# Antibody Fv variants against bacterial ribosomal protein uS8

The starting design is an antibody Fv that sits over a loop of its target, the bacterial small ribosomal subunit protein uS8.

Target sequence: MDTIADMLVRMQNALRSRKESVDIPQSKMKEEIAKILLAEGYIAKIEPHAKMNKKSLRLVLKYGTKKKGVISGMKRISTPGRRIYIGSDDVPYVQSGFGTAIISTSKGLMTDSQARKGKIGGEVICYVW

Starting design: VH: QVQLQESGPGLVKPSETLSLTCTVSGFSVSKKQWHWVRQAPGKGLEWLGVIYAGFPANYNTPFTSRLTISVDTSKNQFSLKLSSVTAADTAVYYCARSDSYAMAHWGQGTLVTVSS VL: EIVLTQSPDFQSVTPKEKVTITCRASQSIDDWLHWYQQKPDQSPKLLIKHATTLQSGIPSRFSGSGSGTDFTLTINSLEAEDAATYYCQQDYDVPLTFGQGTKLEIK

Predicted complex (target, then binder):
């Protein structure tokens, strides 16, 4: 099961339905993805949502016409069955175009621009635009 | 061993779309990053944009509204379309591949003249 | 946008002399600076990458130095075939930019 792909699908469905928020089952990887989305301005807020023994992340979504950082789409790039890696010397120029790639590196998750300037490669997790 | 070759019309009328193709041999266009650079007669080099297959292209700021760069992996090509051209777009157009972010491989260049 | 300013714009030089070309960036770009040579009617050719690393196949008389904002291309003992225009280029940030060029001619 690809739990990152599930997170992305849940977010896309919530965006399409114009919901105020979406609840995502908590994991460290999903939390780190959410933190990057927040820092890049794609979502408004991350709220912890713990009830009994179940933990989830509540992602407060953004909407608007023509605002930068509003999510237009999301794509899962690397999957458990097929991992996609890029080298430290070949990180795509994505972030200053029309979107952001999230890359898992030995130093944690970061954007394509951060990975390029840090001269570090890794696994391309997803693409958001 | 990678070789790049630009092709397309050498003459384009003002207000029309300039369309060029870079044919790549000896290496897959689906890997590495592929650039378009131009040079007006007697002038310096001007970077237009870059693409990595599967990711959106990145364009130089003045061109964001009229430049499209795309990849055709089945033909091992990448292309440039520049709409609404003027005489200021007359230049030699180069395609290039970067290695470790430096543009180590260049096509021979093709002159495109924008004239009535 | 990062502006690269080369100096001089033009230089007429004698063979076997040492030639120095400078490139100044409008902000720090660490070592993200590359040098290209362009002979008349030819494509640019990569000489130096990342400020100091000589590209494979380039004669050792070429060298690069600098970091941050001030960079230098040096041709130690100029040869006649080195008559060309030289460009610096940064890829610290998009858009990628070139210097205006330095033309070397042989006396």
């Amino acid at each position: 099961m690809d739990t990152i792909a599930d997170m992305l699908v849940r977010m896309q469905n919530a965006l399409r339905s114009r919901k105020e928020s979406v609840d995502i089952p908590q994991s460290k990887m999903k939390e780190e993805i959410a933190k990057i989305l927040l820092a890049e301005g794609y979502i408004a807020k991350i709220e912890p949502h713990a009830k009994m023994n179940k933990k989830s992340l509540r992602l407060v979504l953004k909407y608007g016409t023509k605002k930068k950082g509003v999510i237009s789409g999301m794509k899962r790039i690397s999957t458990p069955g097929r991992r996609i890696y890029i080298g430290s010397d070949d990180v795509p120029y994505v972030q200053s175009g029309f979107g952001t790639a999230i890359i898992s590196t030995s130093k944690g998750l970061m954007t394509d621009s951060q990975a390029r300037k840090g001269k570090i490669g890794g696994e391309v997790i997803c693409y958001v635009w | 061993q990678v070789q790049l070759q630009e092709s397309g019309p050498g003459l384009v009328k003002p207000s029309e779309t300039l369309s060029l193709t870079c044919t790549v041999s000896g290496f897959s266009v689906s890997k590495k990053q592929w650039h378009w650079v131009r040079q007006a007669p007697g002038k310096g080099l001007e970077w237009l944009g870059v693409i990595y297959a599967g990711f959106p292209a990145n364009y130089n700021t003045p061109f964001t509204s009229r430049l499209t760069i795309s990849v055709d992996t089945s033909k091992n090509q990448f292309s440039l379309k520049l709409s609404s051209v003027t005489a200021a777009d007359t230049a030699v157009y180069y395609c290039a591949r970067s290695d470790s972010y430096a543009m180590a491989h260049w096509g021979q260049g093709t002159l495109v003249t924008v004239s009535s | 946008e990062i502006v690269l300013t080369q100096s001089p714009d033009f230089q007429s030089v004698t063979p076997k002399e040492k030639v120095t070309i400078t490139c100044r960036a409008s902000q720090s770009i660490d070592d993200w600076l590359h040098w290209y040579q362009q002979k008349p009617d030819q494509s640019p050719k990569l000489l130096i990458k990342h400020a100091t690393t000589l590209q494979s196949g380039i004669p050792s008389r070429f060298s690069g130095s600098g970091s941050g904002t001030d960079f230098t291309l040096t041709i130690n003992s100029l040869e006649a075939e080195d008559a060309a225009t030289y460009y610096c280029q940064q890829d610290y940030d998009v858009p990628l930019t070139f210097g205006q060029g330095t033309k070397l001619e042989i006396k």

Numbering is sequential along each chain. Antibody residues are marked heavy or light, and all others belong to the target.

Target Tyr93 is surrounded by heavy Gln33, Val50, Asn58 and Tyr101 and light Asp91, Val94 and Leu96. Heavy Phe55 and Pro56 cover a hydrophobic patch that includes target Pro92, Val124 and Tyr127, while the light chain meets the target's basic Arg116, Lys117 and Lys119. All structures and binding outcomes here are computed, and none has been checked by experiment.

## Round 1

Heavy Gln33Leu + light Asp91Ser is predicted to bind far better than the start and becomes the working design. In CDR-H1, leucine gives up glutamine's hydrogen bonds to the Val91 and Tyr93 backbone and rests against Asp90 and Tyr93. In CDR-L3, serine bonds to Tyr93 through its own backbone. Heavy Asn58 gains a bond to the Tyr93 backbone, while heavy Tyr52 loses its bond to Asp90. A less polar surround may suit the target's ring, though neither mutation is tested alone.

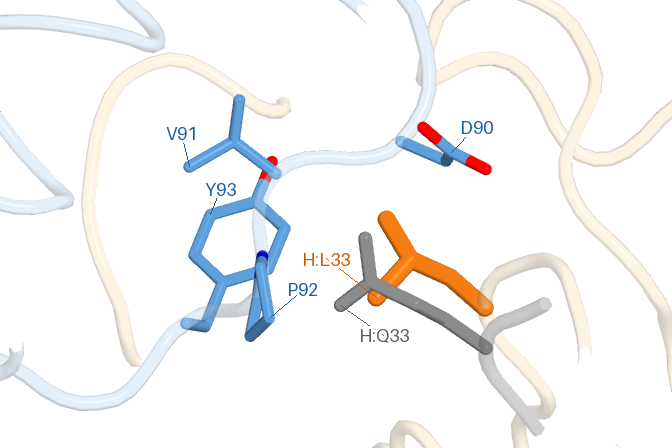
Heavy Gln33Leu, with the old side chain gray, the new one orange, and target Asp90, Val91, Pro92 and Tyr93 blue. Each close-up shows one of several predicted models, with close polar atoms joined by dashes; the text follows the consensus of the predictions, so the two can differ.

## Round 2

Heavy Pro56Leu is predicted to bind far worse. This CDR-H2 proline lies against Tyr127, and with leucine the antibody cannot be placed reliably. Proline's restricted backbone may help hold the loop in shape.

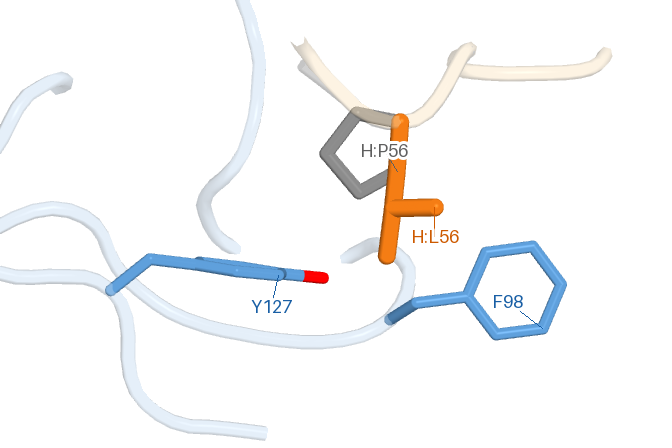
Heavy Pro56Leu laid onto the earlier pose, with target Phe98 and Tyr127.

## Round 3

With heavy Pro56Asp + heavy Ser100Lys, predicted binding is far worse. Aspartate stays against Tyr127 and adds a hydrogen bond, and the CDR-H3 lysine contacts Asp89, which serine only grazes. Heavy Tyr101 loses its bond to the Asp90 backbone, but the contacts do not readily explain so large a drop.

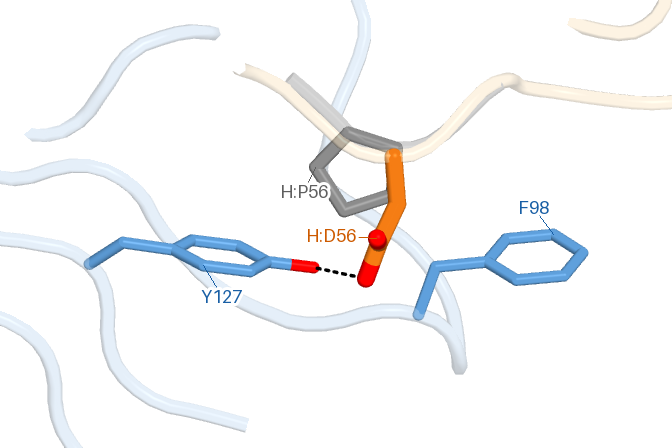
Heavy Pro56Asp with target Phe98 and Tyr127.

## Round 4

Heavy Ser100Arg + heavy Tyr101Asn is predicted to bind much worse, and no dependable complex emerges. The CDR-H3 tyrosine normally hydrogen-bonds to the backbone of Ser88, Asp90 and Val91 and lies against Tyr93 and Arg116. Asparagine probably lacks the reach to replace it, although the bulky arginine may also contribute.

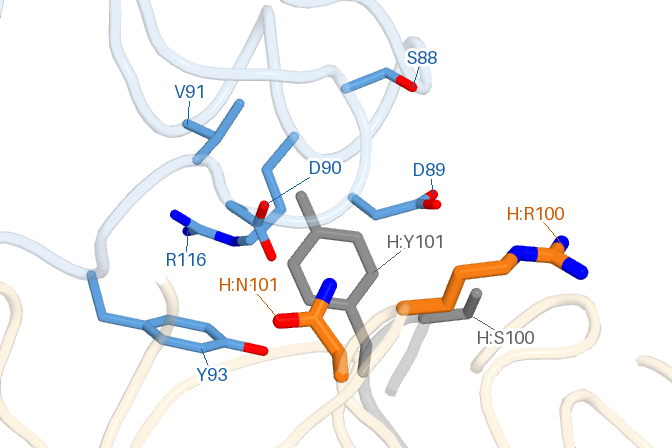
Heavy Ser100Arg + heavy Tyr101Asn with target Ser88 to Val91, Tyr93 and Arg116.

## Round 5

Heavy Tyr101Phe + light Val94Leu is predicted to bind far worse. The antibody takes a different pose, in which phenylalanine keeps only the Tyr93 contact. The CDR-L3 valine's packing against Tyr93 and Ser96 gives way to glancing contact with Ser96, Gly97 and Phe98.

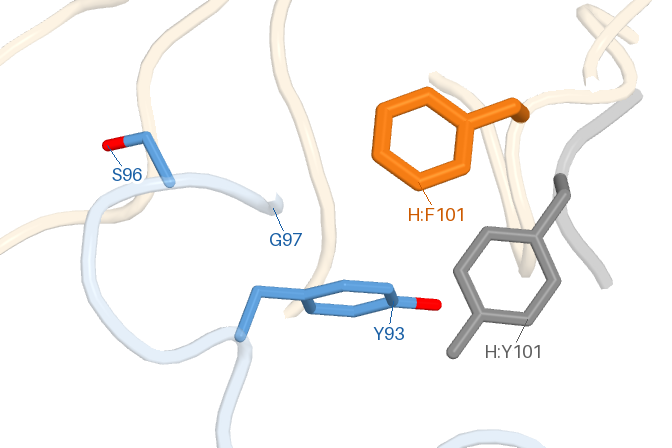
Heavy Tyr101Phe, with the old binder laid onto the new pose, and target Tyr93, Ser96 and Gly97.

## Round 6

Heavy Lys32Arg leaves predicted binding about the same and is not kept. Where the CDR-H1 lysine only brushes Asp90, arginine forms a salt bridge and a backbone hydrogen bond with it and contacts Asp89. Losses elsewhere may offset this: heavy Tyr101 stops packing against Asp90, and light Asp93 loses its salt bridge to Lys117.

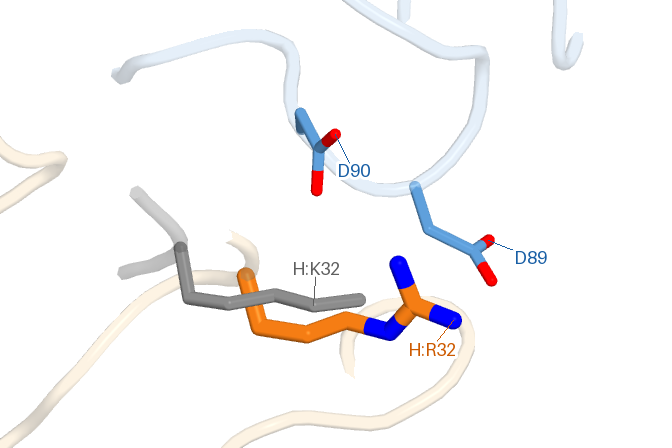
Heavy Lys32Arg beside target Asp89 and Asp90.

## Round 7

The variant heavy Val29Ile + light Ser91Asp is predicted to bind far worse, with no trustworthy pose. Heavy Val29 has no steady target contact, so any effect there is probably on the shape of CDR-H1. Aspartate restores a charge at a position facing Tyr93. Either change could be responsible.

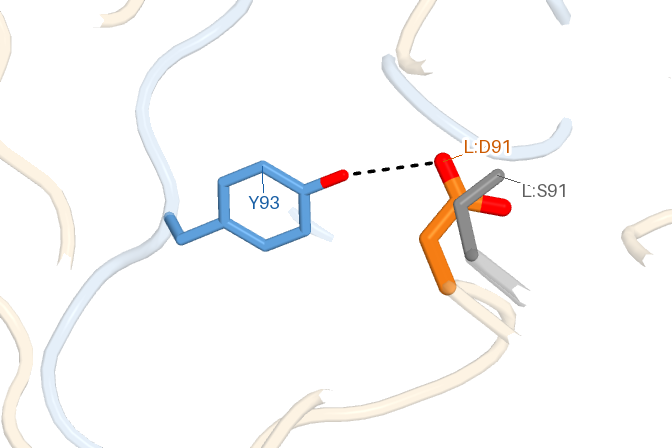
Light Ser91Asp with target Tyr93.

## Round 8

Heavy Leu33Val + light Ser91Phe is predicted to bind much worse, and its placement is uncertain. Both positions touch Tyr93 in the working design. Valine may fall short of the surface that leucine reaches, and phenylalanine may crowd a site that accommodates serine.

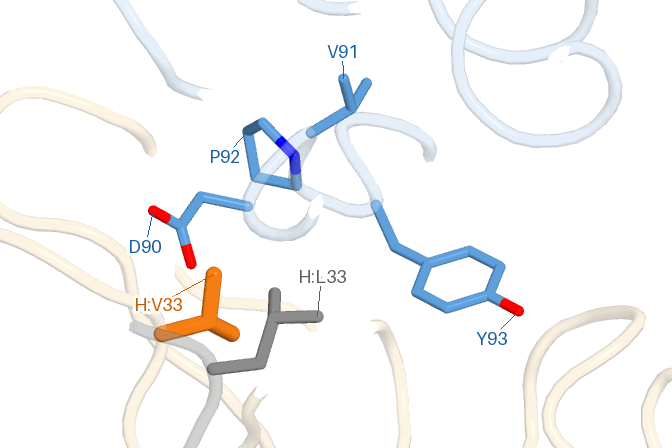
Heavy Leu33Val with target Asp90, Val91, Pro92 and Tyr93.

## Round 9

For heavy Tyr52Leu + light Tyr92Asp, predicted binding is worse. The CDR-H2 leucine keeps Asp90 and Pro92 but misses Ile86. The CDR-L3 aspartate only skims Lys117, which tyrosine rests against, despite the opposite charges. Heavy Leu33 and Val50 also leave Tyr93. New contacts, including a salt bridge from heavy Lys32 to Asp89, apparently do not repay the lost packing.

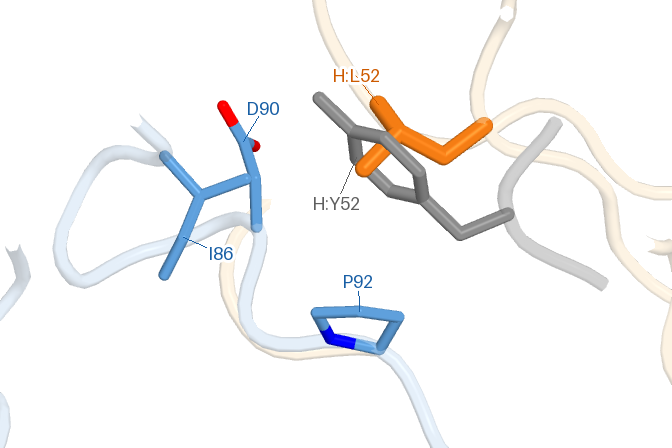
Heavy Tyr52Leu with target Ile86, Asp90 and Pro92.

## Round 10

Heavy Tyr101Phe alone is predicted to bind far worse. The ring still fits against Asp89, Val91, Tyr93 and Arg116, but the hydrogen bonds to the target backbone disappear. Since only the hydroxyl is removed, those bonds are the likely reason tyrosine is preferred.

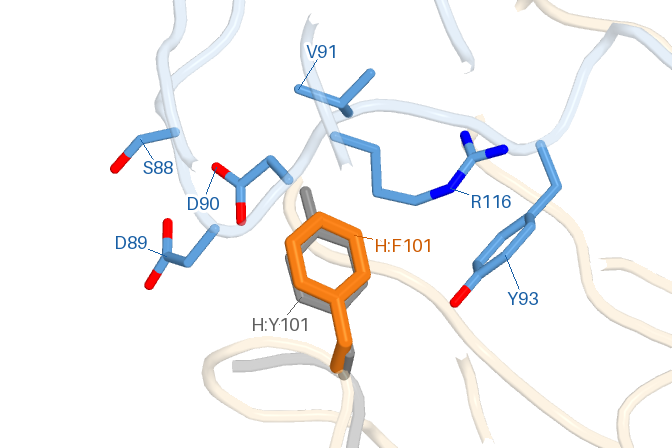
Heavy Tyr101Phe with target Ser88 to Val91, Tyr93 and Arg116.

## Round 11

With heavy Tyr101Arg, the antibody is predicted to bind far worse and finds no convincing pose. Arginine can donate hydrogen bonds, but its flexible chain probably cannot mimic a hydroxyl held on a rigid ring, and Arg116 may repel it.

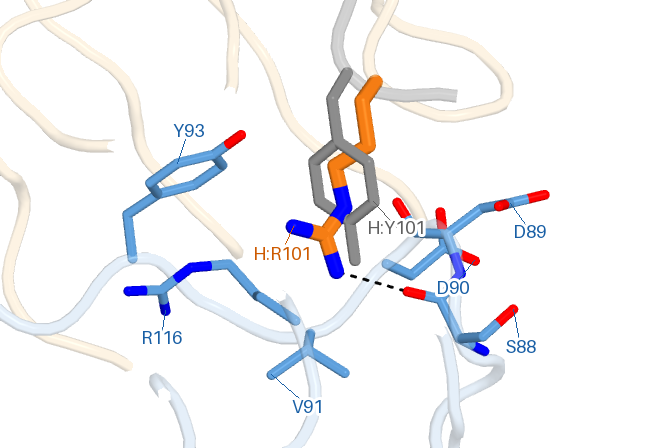
Heavy Tyr101Arg with target Ser88 to Val91, Tyr93 and Arg116.

## Round 12

Heavy Ser100Thr + light Trp32Tyr is predicted to bind far worse, and the complex cannot be modelled with confidence. The CDR-L1 tryptophan spans Arg116, Lys117 and Lys119, and a smaller ring may cover these long side chains less well. Threonine's extra methyl near Asp89 could also matter.

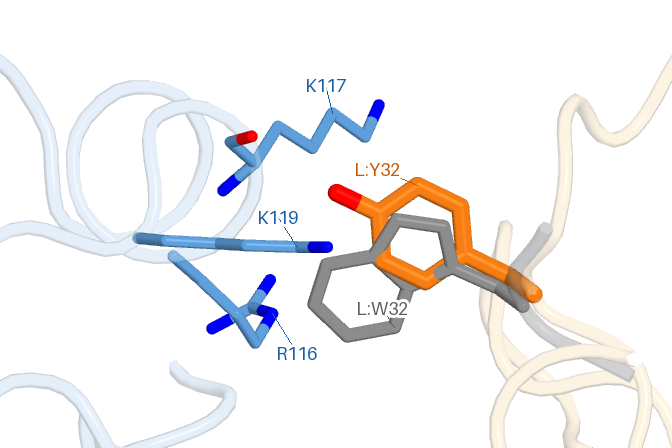
Light Trp32Tyr laid onto the earlier pose, with target Arg116, Lys117 and Lys119.

## Round 13

Heavy Phe55Leu + heavy Ser100Ala is predicted to bind better, and both mutations join the working design. The pose shifts: the CDR-H2 leucine keeps Pro92 and Val124, leaves Val94, and reaches Ile77 and Ile84. Alanine settles against Asp89 with a backbone-to-backbone hydrogen bond.

Heavy Tyr52 and Asn58 gain bonds to the backbone of Tyr85 and Ser96, respectively. These gains seem to outweigh heavy Leu33 and Val50 leaving Tyr93, and heavy Asp99 approaching the like-charged Asp89. Neither mutation can be credited separately.

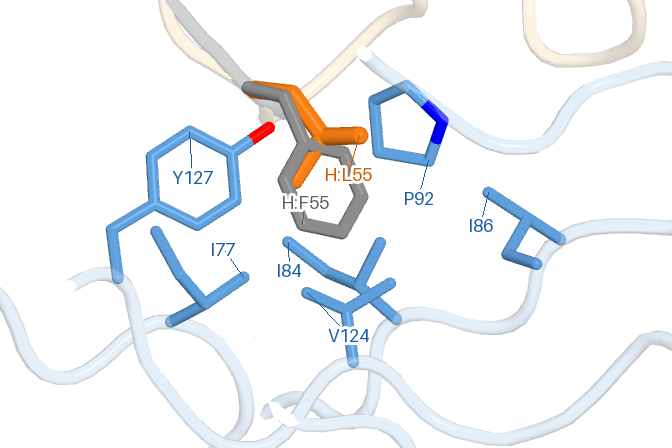
Heavy Phe55Leu, with the old binder laid onto the new pose, and target Ile77, Ile84, Pro92 and Val124.

## Round 14

Heavy Leu55Phe + heavy Asn58Ala is predicted to bind worse. The pose shifts again, and phenylalanine trades Ile77 and Ile84 for Ile86. Alanine still touches Tyr93 but cannot make asparagine's bonds to the Tyr93 and Ser96 backbone, and heavy Tyr52 loses its bond to Tyr85. Heavy Leu33 and Val50 regain Tyr93, which apparently does not compensate.

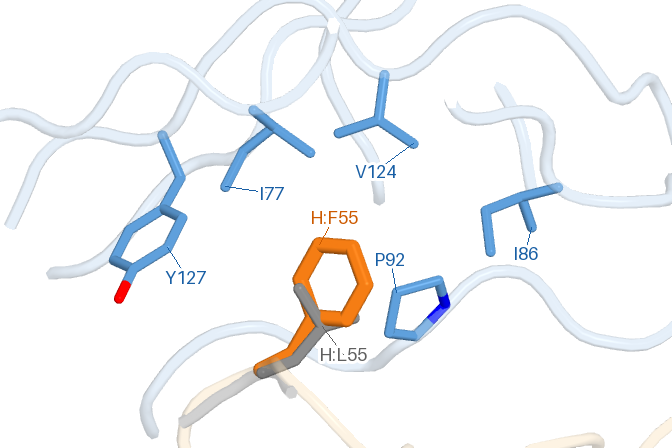
Heavy Leu55Phe, with the old binder laid onto the new pose, and target Ile77, Ile86, Pro92 and Val124.

## Round 15

Heavy Ala100His is predicted to bind better and is carried forward. Histidine preserves alanine's backbone bond and packing with Asp89 and extends to Arg116 and Lys119. A flat, largely neutral ring plausibly suits a site bordered by both acidic and basic residues.

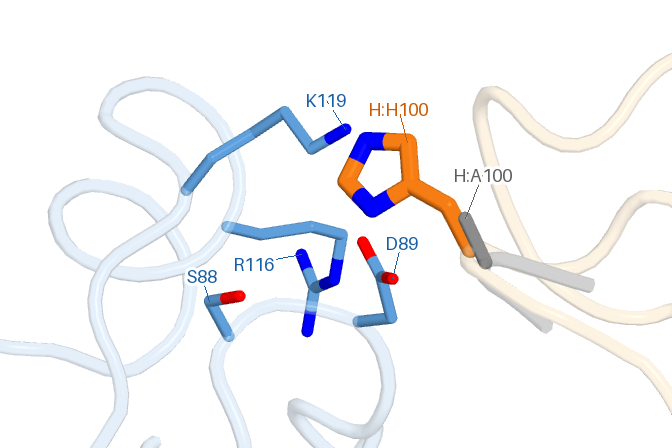
Heavy Ala100His with target Ser88, Asp89, Arg116 and Lys119.

## Round 16

With heavy Asn58Tyr + heavy Tyr59Asn, predicted binding is far worse. The new CDR-H2 tyrosine lies along Tyr93, Val94 and Gln95 but forfeits the bonds to the Tyr93 and Ser96 backbone. The new asparagine bonds to Gln95 through its backbone, replacing a faint Ser96 contact, and light Val94 also leaves Ser96. As in round 14, losing heavy Asn58 is a plausible but unisolated cause.

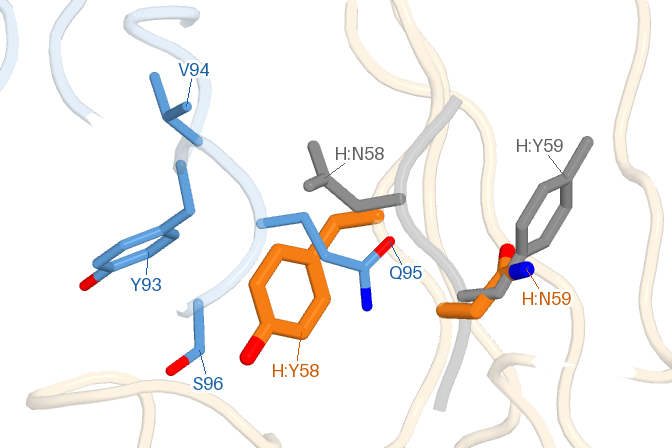
Heavy Asn58Tyr + heavy Tyr59Asn with target Tyr93 to Ser96.

## Round 17

Heavy Asp99Asn + light Val94Leu is predicted to bind worse. Asparagine removes a CDR-H3 negative charge near Asp89 and Asp90 while still touching Asp89, and leucine retains Tyr93 and Ser96. However, heavy His100 and light Trp32 both lose their packing against Arg116, which may cost more than the relieved repulsion saves.

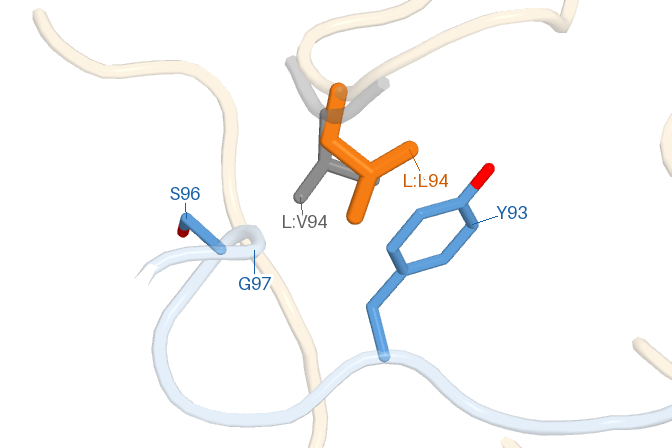
Light Val94Leu with target Tyr93, Ser96 and Gly97.

## The best design and what the target wants

The working design from round 15 ranks highest and is predicted to bind far better than the start. It carries heavy Gln33Leu + heavy Phe55Leu + heavy Ser100His + light Asp91Ser.

Final design: VH: QVQLQESGPGLVKPSETLSLTCTVSGFSVSKKLWHWVRQAPGKGLEWLGVIYAGLPANYNTPFTSRLTISVDTSKNQFSLKLSSVTAADTAVYYCARSDHYAMAHWGQGTLVTVSS VL: EIVLTQSPDFQSVTPKEKVTITCRASQSIDDWLHWYQQKPDQSPKLLIKHATTLQSGIPSRFSGSGSGTDFTLTINSLEAEDAATYYCQQSYDVPLTFGQGTKLEIK

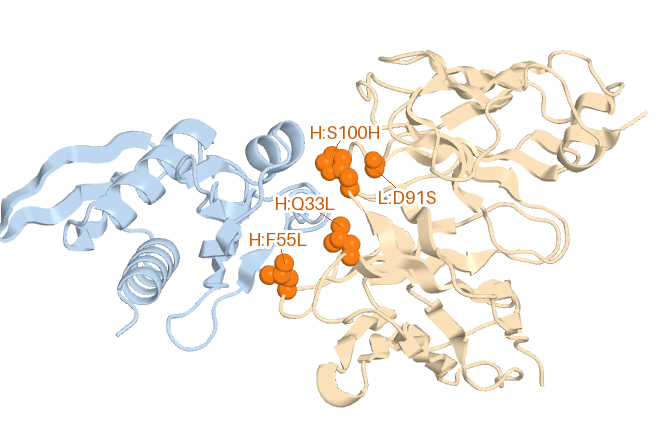
The whole final complex, with the target pale blue, the binder pale orange, and side chains that differ from the start as orange spheres.

The predictions favor a binder that hydrogen-bonds to the target backbone between Tyr85 and Ser96 while packing around Tyr93. The clearest preferences are tyrosine at heavy 101, hydroxyl included, proline at heavy 56 against Tyr127, and histidine at heavy 100 between Asp89 and the basic patch.

Paired mutations suggest, less firmly, leucine at heavy 33 and 55 for packing, tyrosine at heavy 52 and asparagine at heavy 58 for bonds to the backbone, compact serine and valine at light 91 and 94, and a broad tryptophan at light 32. The predictions disfavor replacing heavy Tyr101 or Pro56, and probably adding bulk or charge at light 91. They give no support to introducing charged side chains simply to match the target's charges.